Client: The target is a LytTR family transcriptional regulator from Chitinophaga.

Target sequence: MEQPIFIRTDGVLRKINFEEIAILEAARNYTKFLAKGYSLIARASLDATLKQMPEGRFLRISRMHAVSLSHVDVIGREEVIIAGESIPVSRKYYPEMLKQLRVIEAMTGSDKKDKEEMPEEE

Starting minibinder: SRELSEELIRIHKGLFEAAKATKSNKIREALLETAKITNDKYAGQISEDVIDILMKYIQGILSLIPFGQ

The two are predicted to dock like this:
């Protein structure tokens, strides 16, 4: 269940439309919210912004960037492809990124077949 | 003070006008960076209402810079 989130601008509060925001970019003590056709800026660091965002919606991929999981196309060790852009992945962040992703992996060995039916006598 | 706030507003307005006047996105990025640094430096000395005004100009400059270019 998502609650609306607002950024403070021009004496008013502007609602963030998460379905439109693809990339968050750090800019000193500011965060740029990059969407198709527009950008917004809030006076908060990327770290502070991410702490106040809905859990599981954005993936931090470097000190400078977080990407919307609903907009990402490809996640690689060196870059993310999102909204037609290639955004660099920091090596430090890649292991942490994997913790947040659901990845279908091949099963190895026969672990899931260890529970063969055992004969039970009386 | 009021005088500091008025000067910061004039500065940010000037940066925004310069960003509108140029066709160079490289210059627009430099103007945006200047606006952010100036706001950060003095934010503790001005009211939230003034910061909101400065953020309007910062947002205005950002809006002139194409995303994905």
């Amino acid at each position: 269940m998502e609650q609306p989130i607002f950024i403070r601008t021009d004496g008013v509060l502007r609602k963030i439309n998460f379905e439109e925001i693809a990339i968050l970019e750090a800019a000193r003590n500011y965060t740029k919210f990059l969407a198709k056709g527009y950008s917004l800026i809030a006076r908060a660091s990327l770290d502070a912004t991410l702490k106040q965002m809905p859990e599981g919606r954005f993936l931090r991929i470097s000190r400078m960037h977080a990407v919307s999981l609903s907009h990402v196309d490809v996640i690689g060790r060196e870059e993310v492809i999102i909204a037609g852009e290639s955004i660099p992945v920091s090596r430090k962040y890649y292991p942490e990124m994997l913790k947040q992703l659901r990845v279908i992996e091949a099963m190895t060995g026969s672990d899931k077949k260890d529970k063969e039916e055992m004969p039970e006598e009386e | 003070s009021r005088e500091l706030s008025e000067e910061l507003i004039r500065i940010h307005k000037g940066l925004f006008e310069a960003a509108k006047a140029t066709k160079s996105n490289k210059i627009r990025e430099a103007l945006l960076e200047t606006a952010k640094i100036t706001n950060d430096k003095y934010a503790g000395q001005i009211s939230e209402d003034v910061i909101d005004i400065l953020m309007k100009y910062i947002q205005g400059i950002l809006s002139l810079i194409p995303f994905g270019q």

All structures and binding outcomes here are computed, not measured.

How does the mutant with Lys36Ser, Asn39Tyr and Asp52Gln fare?

Consultant: It is a poorer predicted binder than the start, which remains the baseline. Neither design docks convincingly, so contacts cannot explain the difference.

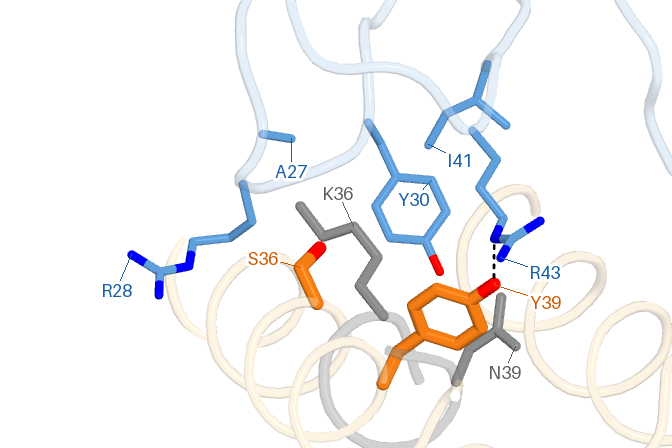
Lys36Ser and Asn39Tyr, with old side chains gray and new ones orange, near target Arg28, Tyr30 and Ile41 in blue. Dashes in these pictures mark polar contacts in a single prediction; some don't hold up in repeat predictions, and the text doesn't count them.

Client: What about Glu33Gln, Asp52Asn and Ser63Lys?

Consultant: Also a poorer predicted binder. These mutations in helices 2 and 3 leave its placement unresolved.

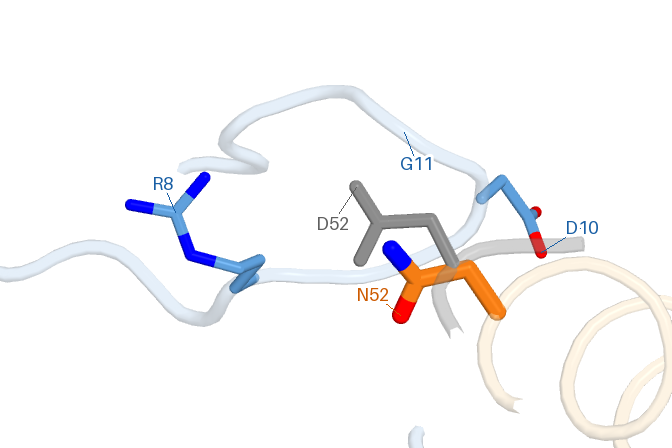
Asp52Asn near target Arg8, Asp10 and Gly11.

Client: And Ile37Val, Asp52Thr, Lys56Arg and Leu62Met?

Consultant: They make a poorer predicted binder, again with no dependable interface to interpret.

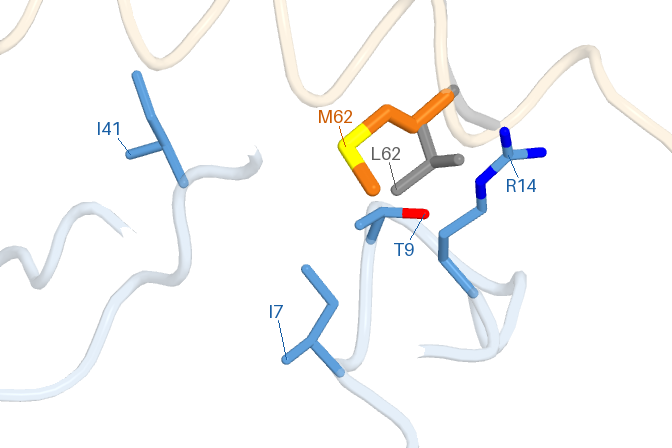
Leu62Met near target Thr9, Arg14 and Ile41, with the old binder overlaid on the new pose.

Client: What do Arg28Lys, Lys36Leu, Ala43Glu and Leu62Phe do?

Consultant: They give a far better predicted binder, which becomes the baseline. It now docks clearly. On helix 2, Leu36 rests against target Tyr30 and Ile41, and Glu43 forms a salt bridge with target Arg43. On helix 3, Phe62 covers target Lys32, Leu34, Ser39, Leu40 and Ile41. Binder Lys28 makes no lasting contact. Nonpolar burial and charge pairing probably help, though no mutation is isolated.

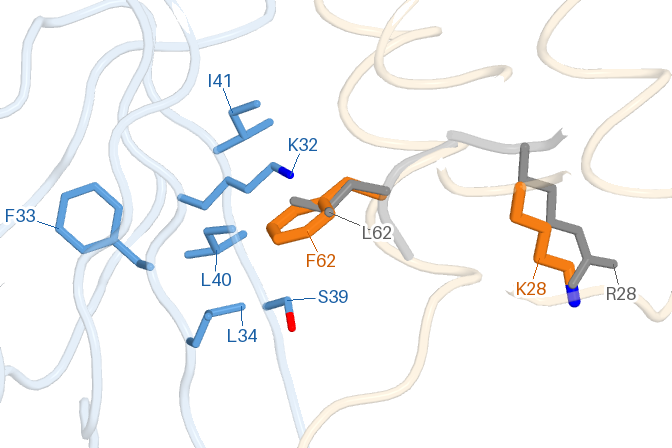
Leu62Phe and Arg28Lys, with target Lys32, Leu34 and Ile41.

Client: How about Glu33Phe, Glu43Gln, Met55Ile and Phe62Met?

Consultant: That mutant is a poorer predicted binder. Positions 33 and 43 lose their salt bridges to target Arg28 and Arg43, Ile55 misses target Tyr30, and Met62 covers less than the ring. New salt bridges elsewhere apparently cannot compensate.

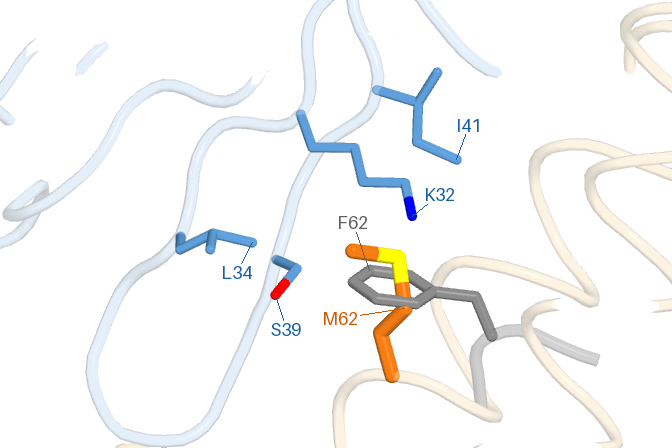
Phe62Met near target Lys32, Leu34 and Ile41, with the old binder overlaid on the new pose.

Client: Glu29Gln, Leu36Asn, Gln59Met and Phe62Leu?

Consultant: A much poorer predicted binder, with no reliable docking. Making position 36 polar and shrinking position 62 plausibly undermines the packing around target Ile41.

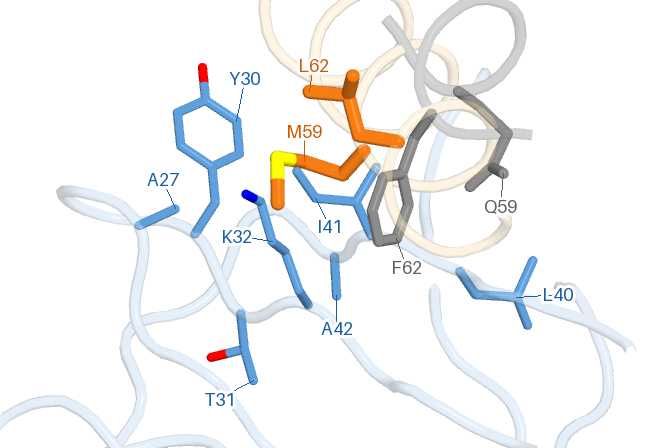
Phe62Leu and Gln59Met, superimposed on the earlier pose, near target Lys32, Leu40 and Ile41.

Client: What happens with Asp52Glu, Lys56Arg and Gln59Asp?

Consultant: The result is a far poorer predicted binder. Arg56 gains a salt bridge to target Asp10, and Glu52 still bonds to target Gly11. However, Asp59 trades glutamine's hydrogen bonds to the target backbone at Ser39 and Ile41 for one to Thr9. A charge may be unwelcome beside that nonpolar patch.

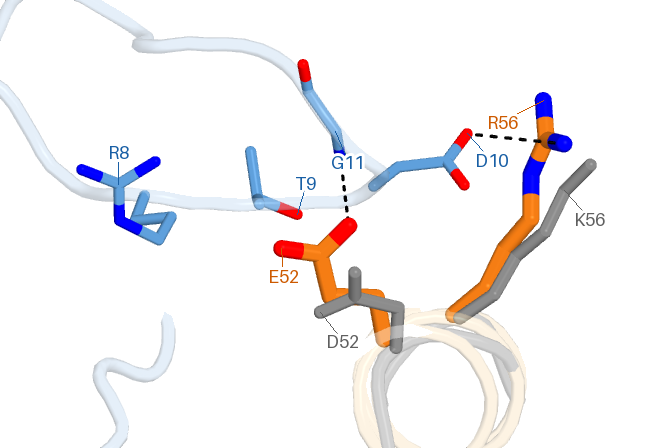
Asp52Glu and Lys56Arg near target Asp10 and Gly11.

Client: And Ile37Asp, Asp40Ser and Gln59Met?

Consultant: This is a better predicted binder, and all three mutations join the baseline. Asp37 pairs with the charge of target Arg28, where isoleucine only packed. Ser40 keeps the hydrogen bond to target Asn29 and also meets that arginine. Met59 gives up glutamine's hydrogen bonds to nestle among target Thr9, Arg14, Leu40 and Ile41. Both charge pairing and packing may contribute.

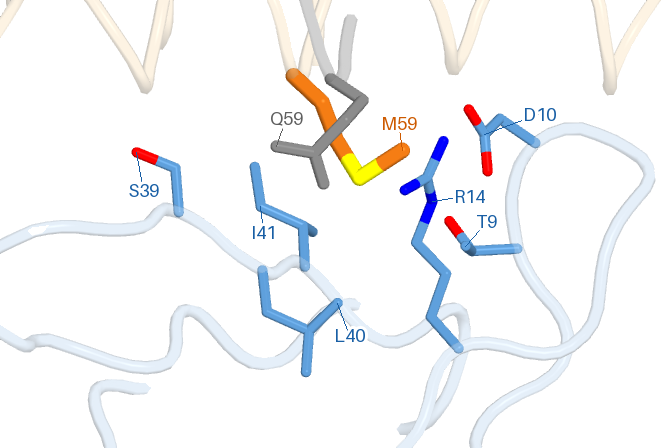
Gln59Met among target Thr9, Arg14, Leu40 and Ile41.

Client: What of Glu43Ala, Met59Gln and Phe62Leu?

Consultant: Restoring these starting residues yields a much poorer predicted binder. Ala43 loses the hydrogen bonds to target Asn29 and Tyr30 and the bridge to Arg43. Leu62 falls short of target Lys32, Phe33 and Leu34, while Gln59 exchanges packing for its old hydrogen bonds.

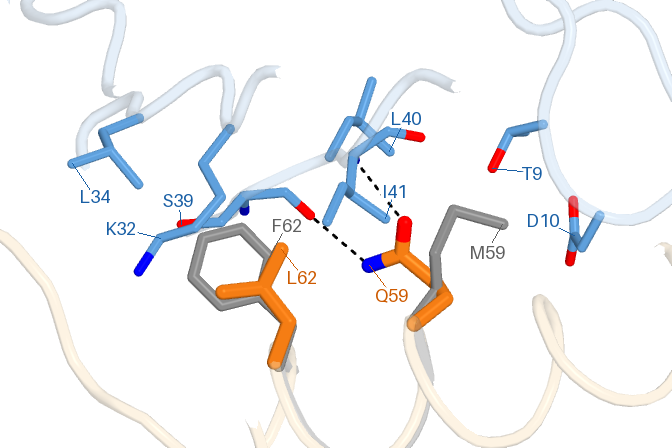
Phe62Leu and Met59Gln near target Leu34, Ser39 and Ile41.

Client: Asp37Glu, Glu48Arg, Lys56Val and Phe67Asn?

Consultant: A far poorer predicted binder. Glu37 keeps its salt bridge, but Arg48 loses one to target Arg43 and approaches the like charge of target Arg8. In the binder's tail, Phe67 lies on a broad patch including target Ala22, Ile23 and Leu34. Asparagine offers hydrogen bonds instead, probably a poor exchange.

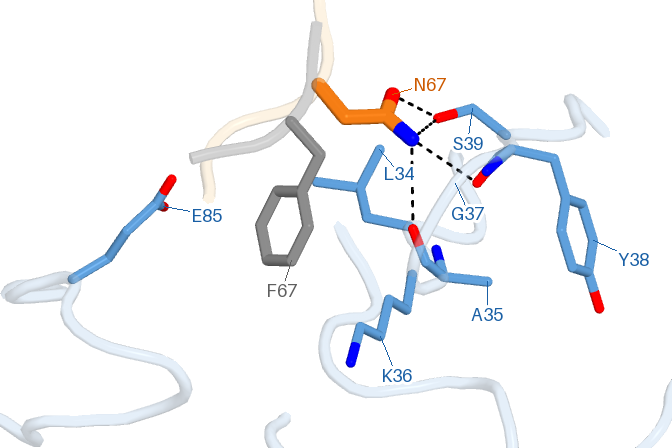
Phe67Asn near target Ala35, Tyr38 and Ser39.

Client: How do Met59Leu, Phe62Glu and Phe67Val fare?

Consultant: They produce a much poorer predicted binder. Leu59 loses target Thr9, Arg14 and Leu40, Glu62 puts a charge against target Ile41, and Val67 reaches only target Tyr38. Lost hydrophobic coverage is the likely cause.

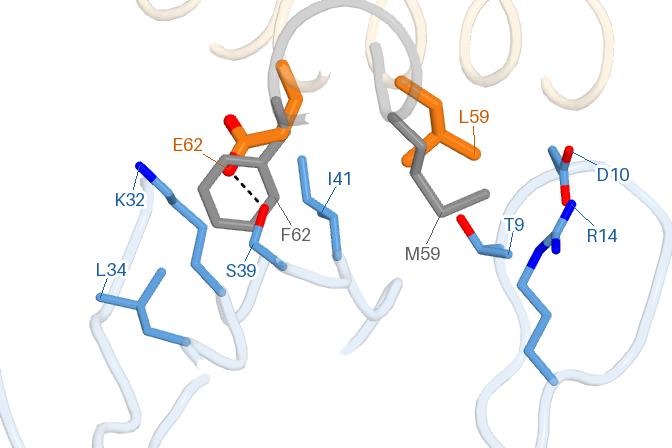
Phe62Glu and Met59Leu near target Asp10, Ser39 and Ile41.

Client: And Glu29Ile, Leu36Ile, Asp37Asn and Phe62Leu?

Consultant: This one is a poorer predicted binder. Ile36 touches more of the target and Ile29 makes no steady contact. Asn37 reduces the salt bridge with target Arg28 to a hydrogen bond, and Leu62 again lacks the ring's reach.

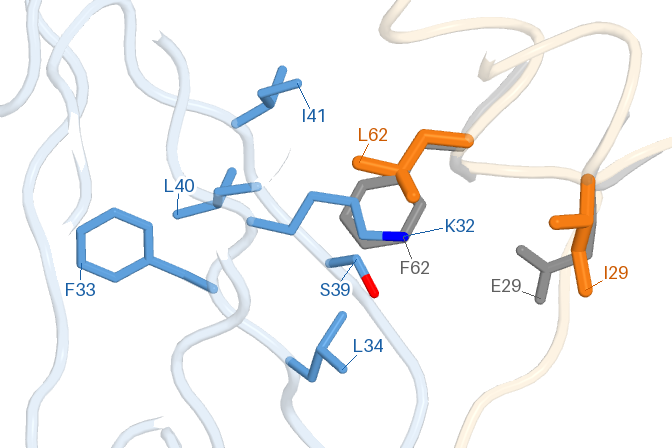
Phe62Leu and Glu29Ile, with target Lys32, Leu34 and Ile41.

Client: Glu29Tyr, Ile51Gln, Met59Thr and Phe62Glu?

Consultant: A far poorer predicted binder, whose placement is uncertain. Nonpolar contact residues along helix 3 turn polar or charged, presumably spoiling that face.

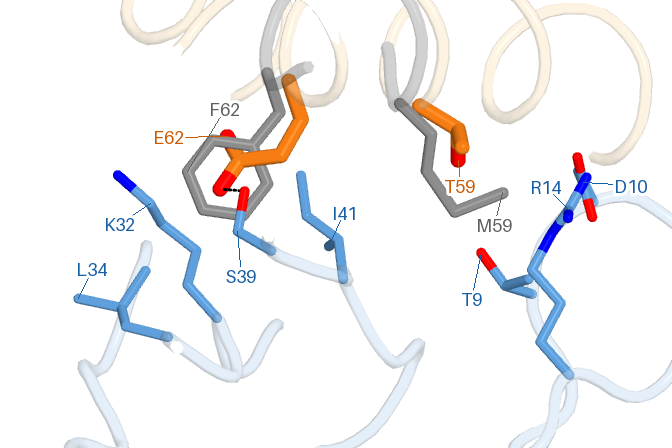
Phe62Glu and Met59Thr near target Thr9, Leu34 and Ile41.

Client: What about Asn39Arg, Asp52His and Ser63Asp?

Consultant: The mutant is a much poorer predicted binder and has no clear docking. In the baseline, Asn39 leans on target Tyr30 and Asp52 bonds to the backbone of target Gly11. Bulkier replacements may not fit, but the culprit is unclear.

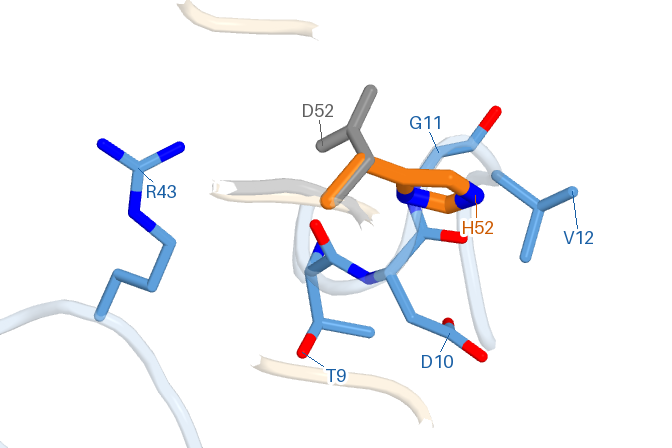
Asp52His, superimposed on the earlier pose, near target Asp10, Gly11 and Arg43.

Client: And Asn39Thr, Lys56Gln and Phe62Gln?

Consultant: They make a poorer predicted binder. Thr39 still meets target Tyr30, but Gln56 loses the backbone hydrogen bond to target Asp10. Gln62 bonds to the backbone of target Phe33 while surrendering much of the ring's packing.

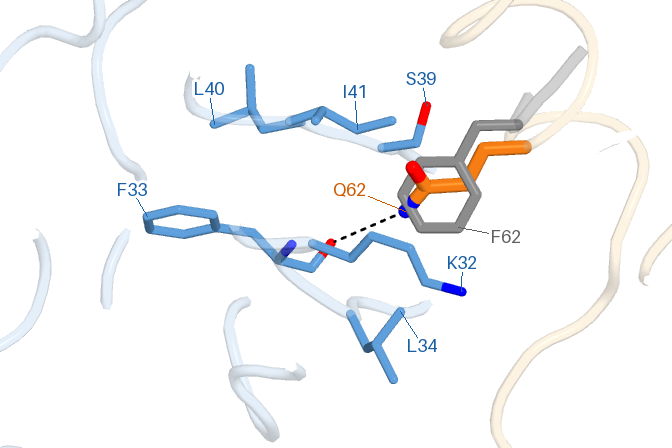
Phe62Gln near target Phe33, Ser39 and Ile41.

Client: Glu43Thr, Asp52Gln, Met59Ile and Phe62Ile?

Consultant: A far poorer predicted binder, without a trustworthy pose. Threonine cannot reproduce the salt bridge of Glu43, and branched isoleucines may have the wrong shape at 59 and 62 despite being nonpolar.

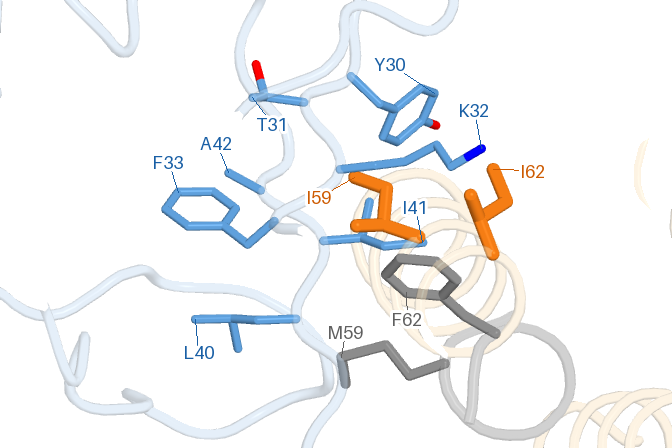
Phe62Ile and Met59Ile, superimposed on the earlier pose, near target Lys32, Leu40 and Ile41.

Client: What comes of Glu43Asp, Ile51Lys, Met59Thr and Gly68Tyr?

Consultant: It is a much poorer predicted binder. The shorter Asp43 only grazes target Asn29, Thr59 loses methionine's packing, and Lys51 sets a positive charge beside target Arg43. Tyr68 adds contact with target Lys36 and Ala83, evidently too little to offset this.

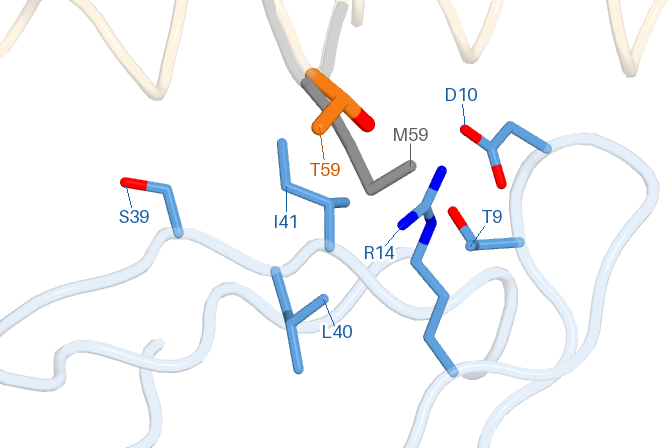
Met59Thr near target Thr9, Ser39 and Ile41.

Client: Asp37Phe, Lys56Glu and Phe67Leu?

Consultant: Together they give a far poorer predicted binder. Phe37 touches target Arg28 without pairing with its charge, and Glu56 scarcely meets the likewise acidic target Asp10. Leu67 keeps target Leu34, Ala35 and Lys36 but misses the rest of the ring's patch.

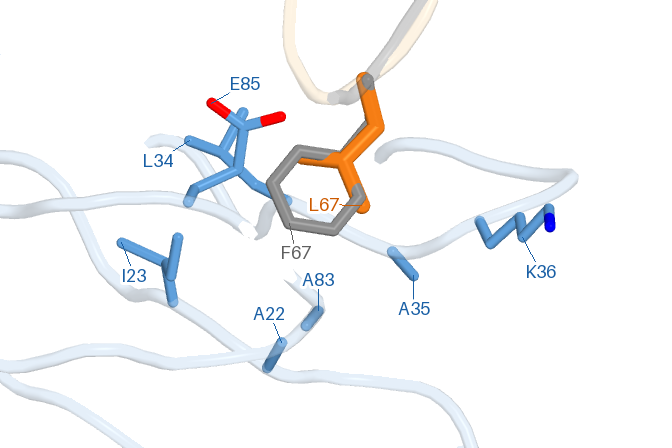
Phe67Leu near target Ile23, Leu34 and Lys36.

Client: How about Ile51Tyr, Phe62Trp and Phe67Asn?

Consultant: That is a much poorer predicted binder, with no settled placement. Larger rings may crowd the interface, though removing Phe67 could also account for it.

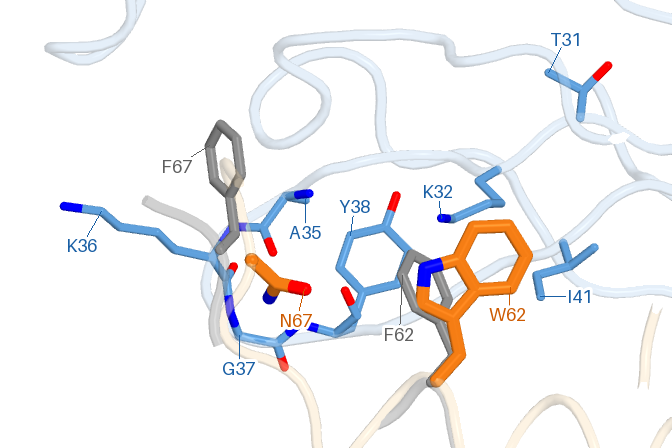
Phe62Trp and Phe67Asn, superimposed on the earlier pose, near target Lys32, Tyr38 and Ile41.

Client: Which design comes out best overall?

Consultant: The baseline carrying Arg28Lys, Lys36Leu, Ile37Asp, Asp40Ser, Ala43Glu, Gln59Met and Leu62Phe. It is a far better predicted binder than the start, with a confidently modelled interface.

Final sequence: SRELSEELIRIHKGLFEAAKATKSNKIKEALLETALDTNSKYEGQISEDVIDILMKYIMGIFSLIPFGQ

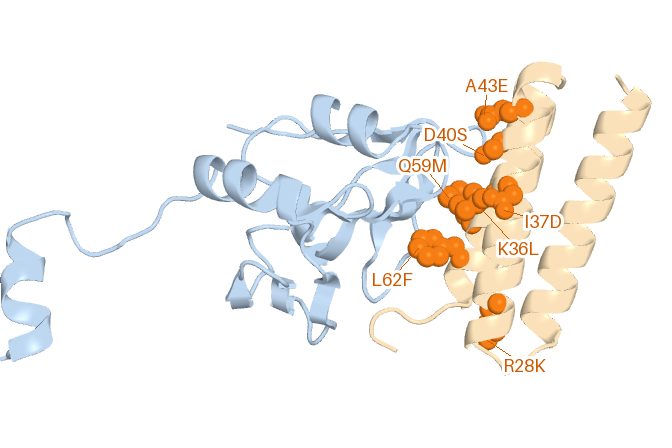
The final complex, target pale blue and binder pale orange, with side chains that differ from the start as orange spheres.

Client: So what does this target want from a binder?

Consultant: The predictions favor a nonpolar centre: Phe62 over target Leu34, Leu40 and Ile41, Met55 and Met59 against target Thr9 and Ile41, Leu36 on target Tyr30, and Phe67 on the patch around target Ile23.

Around it, they favor acids facing the target's arginines: Glu33 and Asp37 for target Arg28, and Glu43 and Glu48 for target Arg43. Ser40 and Glu43 hydrogen-bond to target Asn29, while Asp52 and Lys56 hold the target backbone at Gly11 and Asp10.

They disfavor replacing either phenylalanine, shortening or neutralizing Glu43, putting short or charged residues at 59, and adding positive charge at 48 or 51. Because the mutations come in groups, each of these preferences is an inference.